Side-chain changes in a minibinder against a Hyphomicrobiales DUF5655 protein

The surface that the binder covers on its target, a DUF5655 domain-containing protein from Hyphomicrobiales, consists mostly of loops, with some strand residues among them. The binder is an 81-residue minibinder that meets this surface with two helices. All structures here are predictions, and the changes in binding come from a computational assessment of those predicted interfaces, with nothing measured.

Target sequence: MLDFAVPTRAAAKRPKPFDWQRPTQYDDCQKAAFHRAASNRLKLLAAQLDWPKADFDLRSNKAGIAVSGEIALHHERVYISVSQSCMGAQSGILIRTCKGRRDYTGGRNHFAALTLLDDPPALAERVTAVMAGG

Starting binder: SDEALVEFLEMSFLNFEASIQSAANSIIDDLRDNGLDEAADEFEAAIERIARRLERRFMRFMRRLKRRFRRRSGGSGGSSS

Folding the sequences together gives this model.
Amino acid sequence: MLDFAVPTRAAAKRPKPFDWQRPTQYDDCQKAAFHRAASNRLKLLAAQLDWPKADFDLRSNKAGIAVSGEIALHHERVYISVSQSCMGAQSGILIRTCKGRRDYTGGRNHFAALTLLDDPPALAERVTAVMAGG
Amino acid sequence: SDEALVEFLEMSFLNFEASIQSAANSIIDDLRDNGLDEAADEFEAAIERIARRLERRFMRFMRRLKRRFRRRSGGSGGSSS
């Protein structure tokens, strides 16, 4: 019984949860921590999607529209952006299809909760669904 | 319904913000590609200031609208200070 192989969906350990809602507006240390954590999570996402480093750009913009700034992953077929949204943490991940690594006007916007960053397999499934039209 | 309209307005604002950021990112990329990093930083700061003002106005509008909707659904039976 204990010796039979059981397929598992995820082989890699999930990162420890990060406090994505801790305010960044007046705390440079927390803002830097937010950017490091978001960058780390987007690299984990790329690894989960089996994307070589040559296939995406990872960009950090501390002065963006959101008070947190923006951390973005640019792939040829999908654009993913992370920020502290004014509508709350439930919409802090933006995902949309695109037509190239410089295409910022691409497809329909899809929003996901920031906490999904702490679950790279689930985030990868969400990104794959968006790319498949869902 | 009042709830559906609120959700529509909030989603519409999120899409609007994403569109502004997208346009700004395209301009910023062009400026940096041409070695104009200081201009890119200035443009980014200007967009940030404008977006922050717009965000505050939208959130104020949404608070007033939600209060109005609570009055409509609560009728004369409600009490508030």
């Amino acid at each position: 019984m204990l010796d039979f192989a059981v397929p598992t969906r995820a082989a890699a350990k999930r990162p420890k949860p990060f406090d994505w809602q801790r305010p960044t507006q007046y705390d440079d240390c927390q803002k830097a921590a937010f950017h490091r954590a978001a960058s780390n999570r987007l690299k984990l996402l790329a690894a989960q999607l089996d994307w070589p480093k040559a296939d995406f750009d990872l960009r950090s913009n501390k002065a963006g529209i959101a008070v947190s700034g923006e951390i973005a992953l640019h792939h040829e077929r999908v654009y993913i952006s992370v920020s502290q949204s004014c509508m709350g943490a439930q919409s802090g991940i933006l995902i949309r299809t695109c037509k190239g690594r410089r295409d910022y006007t691409g497809g329909r916007n899809h929003f996901a909760a920031l906490t999904l960053l702490d679950d790279p397999p689930a985030l990868a499934e969400r990104v794959t669904a968006v790319m498949a039209g869902g | 319904s009042d709830e559906a309209l609120v959700e529509f307005l909030e989603m519409s604002f999120l899409n609007f913000e994403a569109s502004i950021q997208s346009a700004a990112n395209s301009i910023i990329d062009d400026l940096r590609d041409n070695g104009l990093d200081e201009a890119a930083d200035e443009f980014e700061a200007a967009i940030e200031r404008i977006a922050r003002r717009l965000e505050r106005r939208f959130m104020r509008f949404m608070r007033r609208l939600k209060r109005r909707f609570r009055r409509r659904s609560g009728g004369s039976g409600g009490s508030s200070s």

At the outset, binder helix 1 runs from target M87 and F111, past I65, to Y104 and R102. Helix 2 lies against target N61, A63, I65, V67, C86 and M87. Each mutant is made from, and compared with, the incumbent, meaning the best design so far. Mutations always refer to the binder.

Should E44N be adopted, the target is predicted to be held more tightly. In helix 2, the glutamate hydrogen-bonds to target N61 and rests against A63, whereas the shorter, neutral asparagine only grazes N61, A63 and G64. Binder Q21 also loses contact with target E70, and binder N25 its hydrogen bond to target Y79. These losses do not explain the gain, though shedding a negative charge may help. E44N is carried forward.

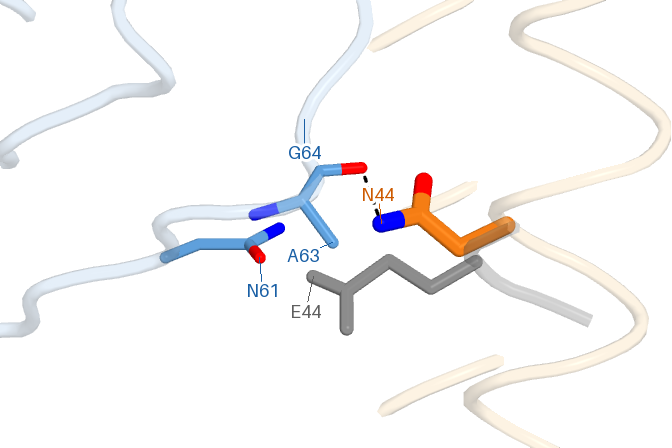
E44N beside target N61, A63 and G64, with the old side chain in gray, the new one in orange and the target's residues in blue. Each close-up shows one of several predicted models, with close polar atoms joined by dashes; some don't hold up in repeat predictions, and the text doesn't count them.

In terms of predicted binding, S22K is a step backward from the incumbent. This helix 1 serine hydrogen-bonds to target R96 and to the backbone of Y104, against which it also packs. The lysine mutant cannot be placed on the target with confidence. Plausibly, a long cationic side chain suits neither the space nor the neighboring arginine. S22 stays.

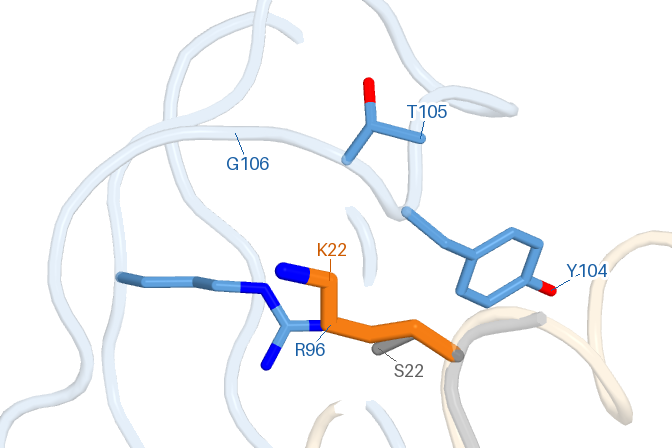
S22K with target R96, Y104, T105 and G106.

The N15W mutant looks, in the model, like a worse binder than the incumbent. N15, in helix 1, forms a hydrogen bond with target N109. With tryptophan there is no reliable bound arrangement to inspect, but the large indole may be unable to reproduce that polar contact. The mutation is dropped.

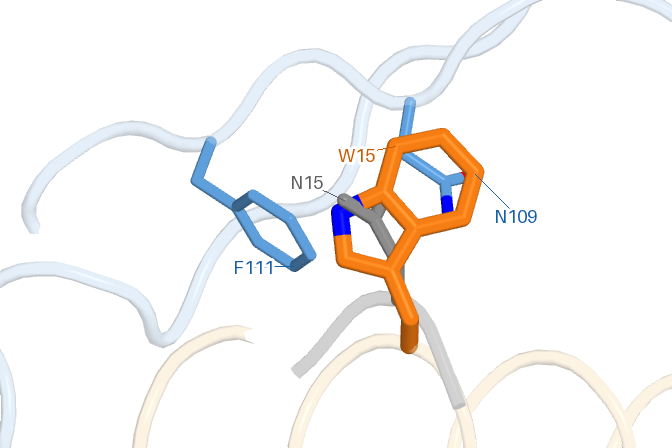
N15W with target N109 and F111.

Predicted binding after N44Y is weaker. Where the helix 2 asparagine only brushes the target, tyrosine hydrogen-bonds to N61 and lies against N61, A63 and G64. Binder Q21 and R52 also pick up contacts with target E70 and V67, respectively. The richer interface does not account for the result, and shows that added contact need not mean a better design. N44 is retained.

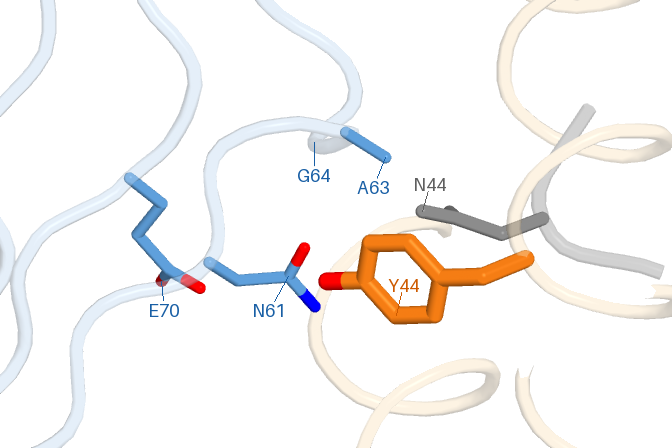
N44Y with target N61, A63, G64 and E70.

N15T may render the binder less potent at binding the target, according to the prediction. The helix 1 asparagine and its hydrogen bond to target N109 give way to a mutant whose placement is uncertain. Threonine is polar, but its hydroxyl sits close to the backbone and perhaps cannot reach N109. Its branching is also less comfortable in a helix. The incumbent stands.

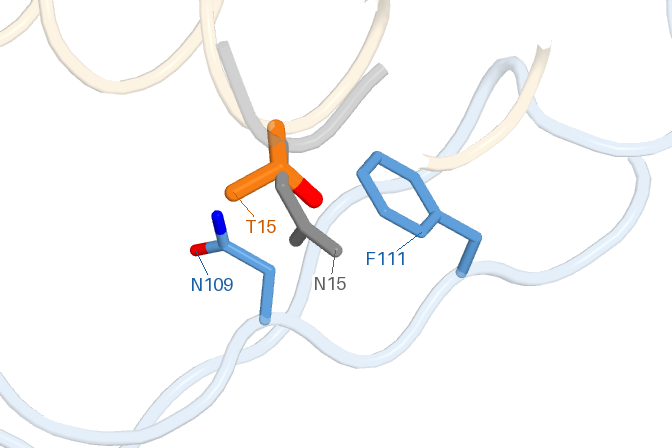
N15T with target N109 and F111.

In the S26I mutant, computed recognition of the target is improved over the incumbent. The helix 1 serine hardly reaches target Y104, while isoleucine packs against it. An aliphatic side chain is a natural partner for an aromatic ring, and covering more of that ring is a likely source of the gain. In helix 2, N44 also acquires a hydrogen bond to the backbone of target G64, and R52 a contact with target V67. S26I joins E44N in the incumbent.

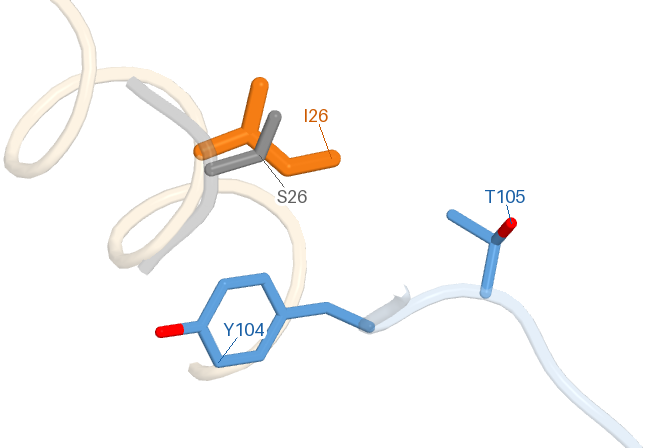
S26I with target Y104 and T105.

Should E48N be adopted, the target is expected to be held more weakly. E48, in helix 2, leans on target A63 and G64, but asparagine only skims the loop from A63 to A66. Its neighbors loosen too: binder N44 and R52 lose their hydrogen bonds to the backbone of target G64 and I65, respectively, and binder I47 leaves G64. The glutamate may help to seat this helix against the loop, and it is kept.

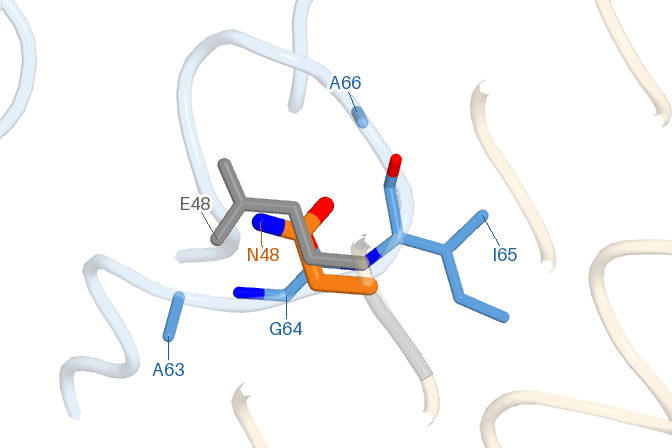
E48N with target A63, G64, I65 and A66.

In terms of modelled binding, E17Y is a large step backward from the incumbent. The helix 1 glutamate packs against target I65. Tyrosine does so too and adds a hydrogen bond to the I65 backbone, but binder I47 loses its contacts with target G64 and I65. The bulky ring may gain its own contact at the expense of the fit between that loop and helix 2. It is not adopted.

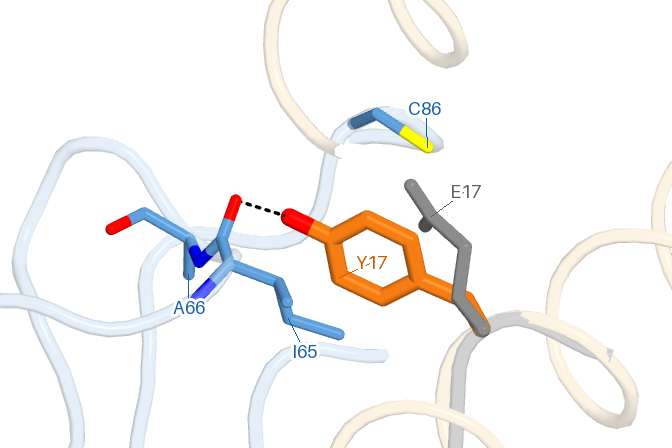
E17Y with target I65, A66 and C86.

The M59I mutant looks like a worse binder than the incumbent in the prediction. From helix 2, methionine reaches both target C86 and M87, whereas isoleucine makes only a glancing contact with M87. Binder E48 also comes away from target A63. Both side chains are hydrophobic, so the difference probably lies in the reach and flexibility of the unbranched methionine. M59 remains.

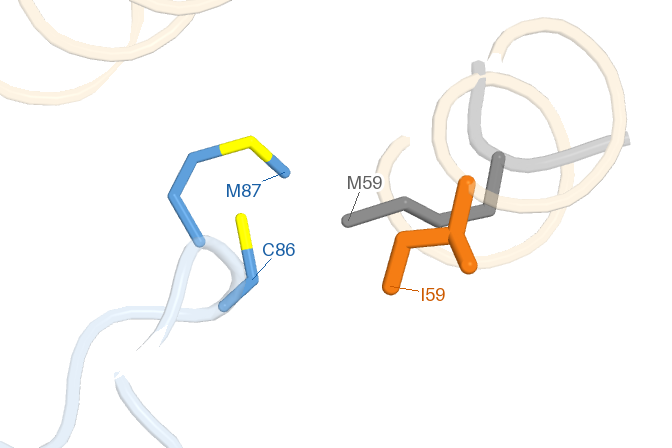
M59I with target C86 and M87.

Computed binding after L14D is much weaker. The helix 1 leucine sits against target M87 and F111. Aspartate still touches both and forms new hydrogen bonds to target S85 and S91. The likely cost is that of stripping water from a carboxylate and placing it among nonpolar side chains, which the serine hydroxyls appear not to repay. The mutant is discarded.

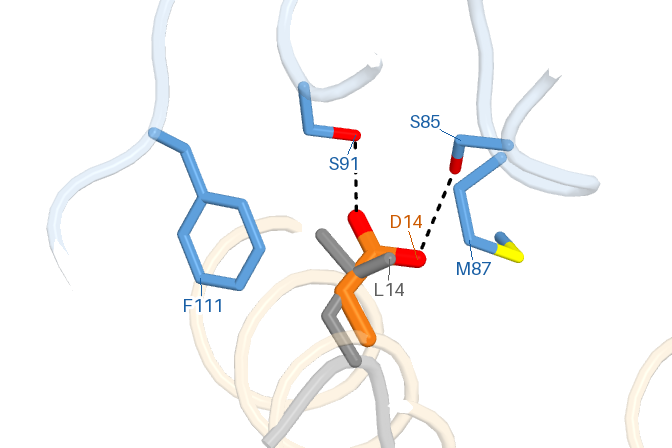
L14D with target S85, M87, S91 and F111.

E48M is predicted to render the binder less potent at binding the target. Methionine keeps the glutamate's contacts with target A63 and G64 and extends to I65, while binder R52 gains hydrogen bonds to the backbone of target G64 and A66. However, binder N44 loses its bond to G64, and binder I47 no longer packs against G64 or I65. As with E48N, removing the glutamate unsettles these helix 2 neighbors, which may outweigh the additions. E48 stays.

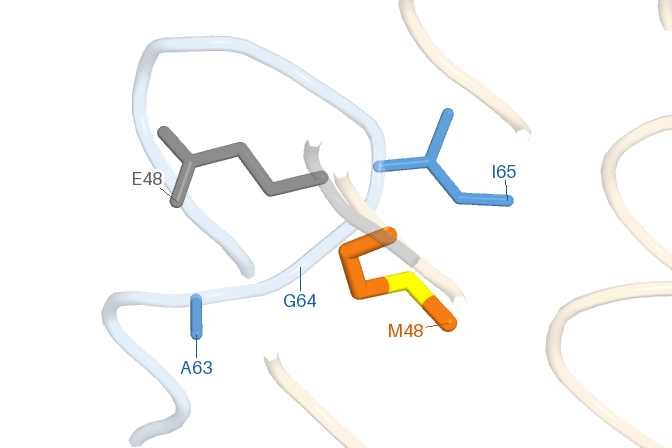
E48M with target A63, G64 and I65.

In the N25V mutant, predicted recognition of the target is far poorer than in the incumbent. N25, in helix 1, packs against target Y104, and in the starting design it also hydrogen-bonds to target E70 and Y79. The model finds no convincing way to dock the valine mutant. A branched, nonpolar side chain probably fits badly beside these polar groups, although that cannot be checked against a structure. The asparagine is retained.

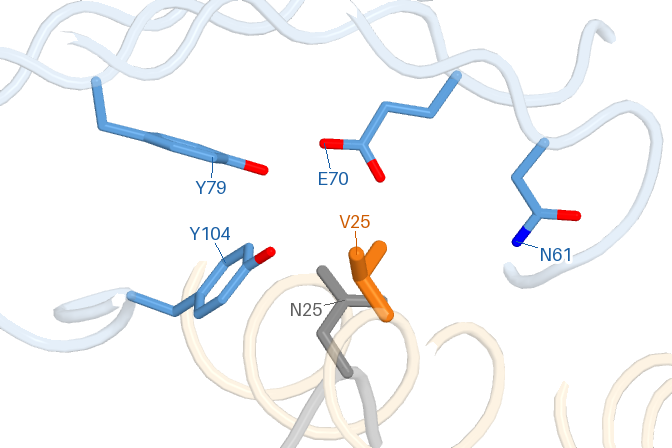
N25V with target N61, E70, Y79 and Y104.

Should L14I be adopted, the model has the target held more weakly. Isoleucine preserves the leucine's packing against target M87 and F111 and also touches S91, while binder N44 loses its hydrogen bond to the target G64 backbone. The penalty is smaller than for aspartate, which suggests that this helix 1 site needs a nonpolar residue first and the shape of leucine second. L14 is kept.

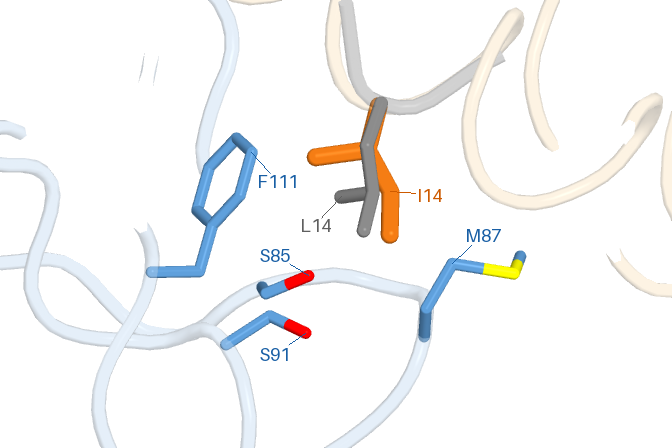
L14I with target S85, M87, S91 and F111.

In terms of computed binding, A18L falls far behind the incumbent. The helix 1 alanine lies just within reach of target L94 and N109, and with leucine no trustworthy complex emerges. The light contact of alanine need not signal a cavity to fill: there may be room for little more than a methyl group. A18 remains.

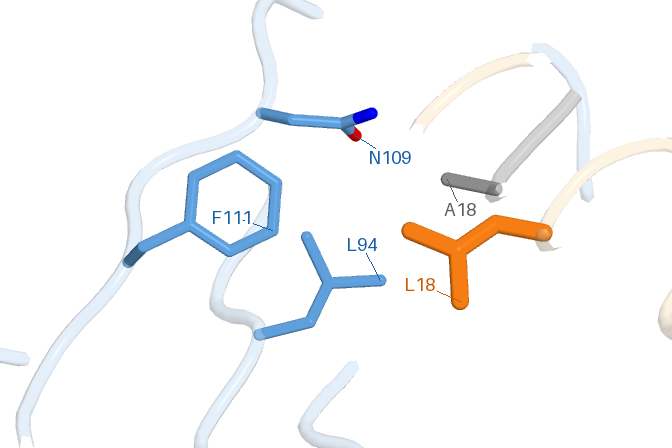
A18L with target L94, N109 and F111.

The E17Q/A51G mutant looks, by prediction, like a better binder than the incumbent. In helix 1, glutamine packs against target I65 as glutamate does, but without the charge. In helix 2, glycine gives up most of the alanine's contact with I65. Binder E48 trades its contact with target G64 for a salt bridge to target K31, and binder N44 and R52 lose their hydrogen bonds to the loop backbone. The salt bridge, or less charge and crowding around I65, could explain the gain, but neither mutation is tested alone. Both are carried forward.

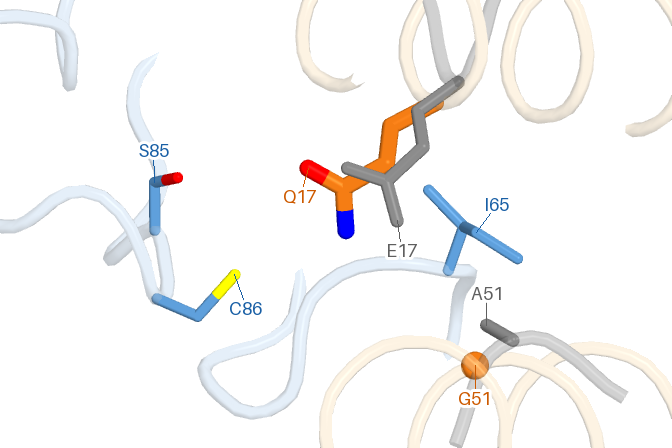
E17Q/A51G with target I65, S85 and C86.

Modelled binding after E10L/N44T is weaker. In helix 1, leucine packs against target M87 just as the glutamate does. In helix 2, N44 hydrogen-bonds to target N61 in the current incumbent, and threonine exchanges this for contact with A63. The lost bond could contribute, but the effects of the two mutations cannot be separated, and E44 and Y44 make such a bond without matching asparagine. Neither mutation is kept.

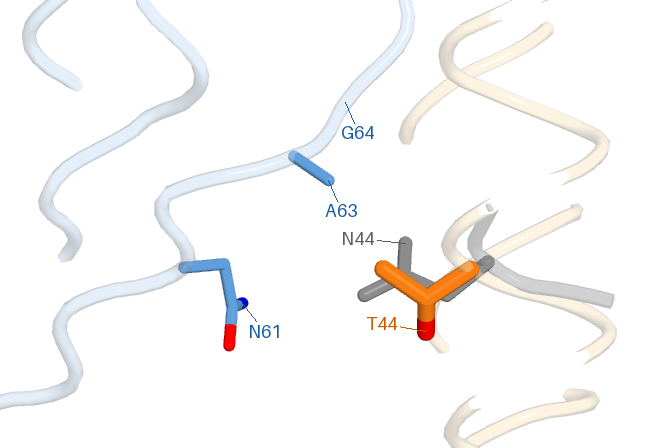
N44T with target N61, A63 and G64.

E55D may render the binder more potent at binding the target, the model indicates. Aspartate keeps both the charge of this helix 2 glutamate and its contact with target C86, with a side chain shorter by one methylene. Binder R52 regains its hydrogen bond to the backbone of target I65, while binder M59 loses touch with target M87. The shorter residue may let the helix settle more favorably against the I65 loop. E55D enters the incumbent.

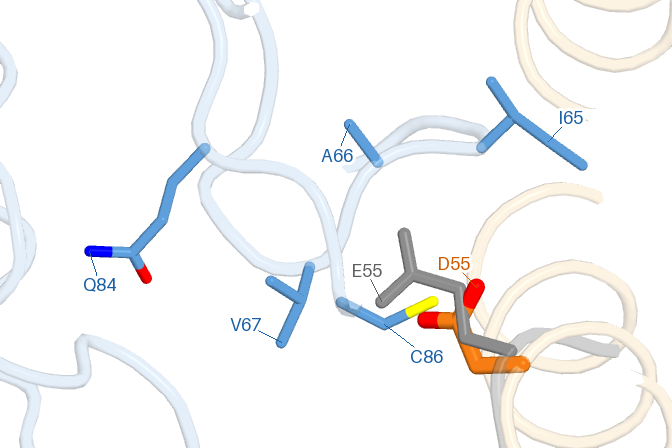
E55D with target I65, A66, V67, Q84 and C86.

In the N15H mutant, predicted recognition of the target is about equal to that of the incumbent. The helix 1 asparagine hydrogen-bonds to target N109 and, in this incumbent, packs against F111. Histidine does both and also rests on N109. Its ring nitrogens can stand in for the asparagine amide, which may be why it is tolerated where tryptophan and threonine are not. With no clear gain, N15 stays.

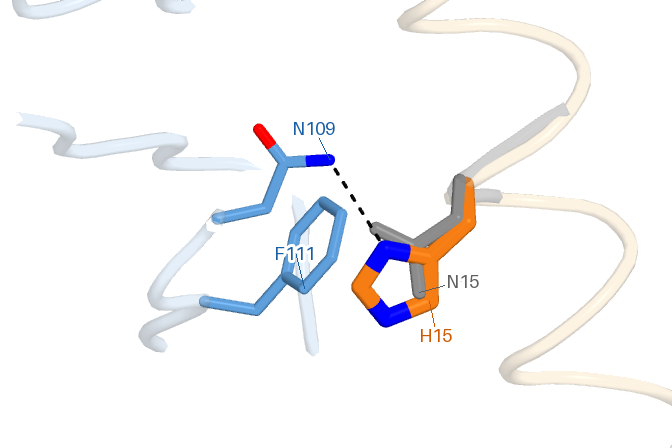
N15H with target N109 and F111.

The best design overall is E17Q/S26I/E44N/A51G/E55D. It is predicted to bind far better than the starting design, and its interface is modelled with confidence.

Final binder: SDEALVEFLEMSFLNFQASIQSAANIIIDDLRDNGLDEAADEFNAAIERIGRRLDRRFMRFMRRLKRRFRRRSGGSGGSSS

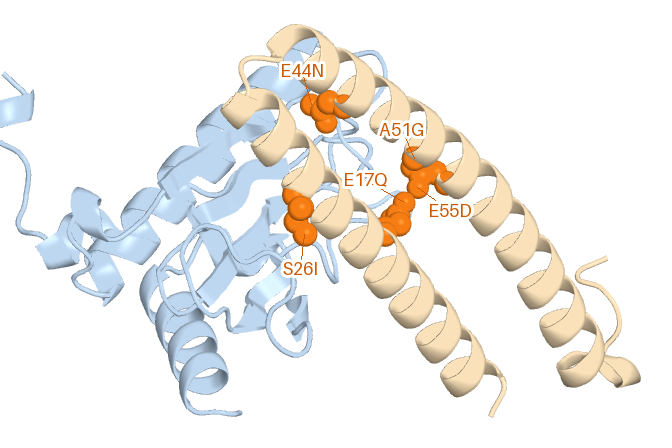
The whole final complex, with the target in pale blue, the binder in pale orange and the side chains that differ from the start as orange spheres.

The predictions favor a binder that covers target M87 and F111 with nonpolar side chains. Binder M11, F13, L14 and F58 do this, with M59 alongside on target C86. Leucine is preferred at 14 and methionine at 59, and a carboxylate at 14 is especially to be avoided. Further along helix 1, the model favors asparagine or histidine at 15 for target N109, and alanine over leucine at 18. Around target Y104 it favors a small hydrogen-bonding serine at 22, asparagine at 25 reaching target E70, and a hydrophobic isoleucine at 26. Binder D29 and D33 add a hydrogen bond to target Y104 and a salt bridge to target R102, respectively, but are not varied.

The target's I65 loop is enclosed by binder Q17, I20, Q21, I47 and R52. Near it the predictions favor asparagine at 44, glutamate at 48 within reach of target K31, and Q17 and G51 as a pair, with the shorter aspartate at 55 against target C86. They disfavor tyrosine at 17 or 44, tryptophan at 15, lysine at 22, and the branched threonine, valine and isoleucine at 15, 25 and 59, respectively. New contacts alone are a poor guide on this surface, particularly when they come at the cost of a neighbor's fit.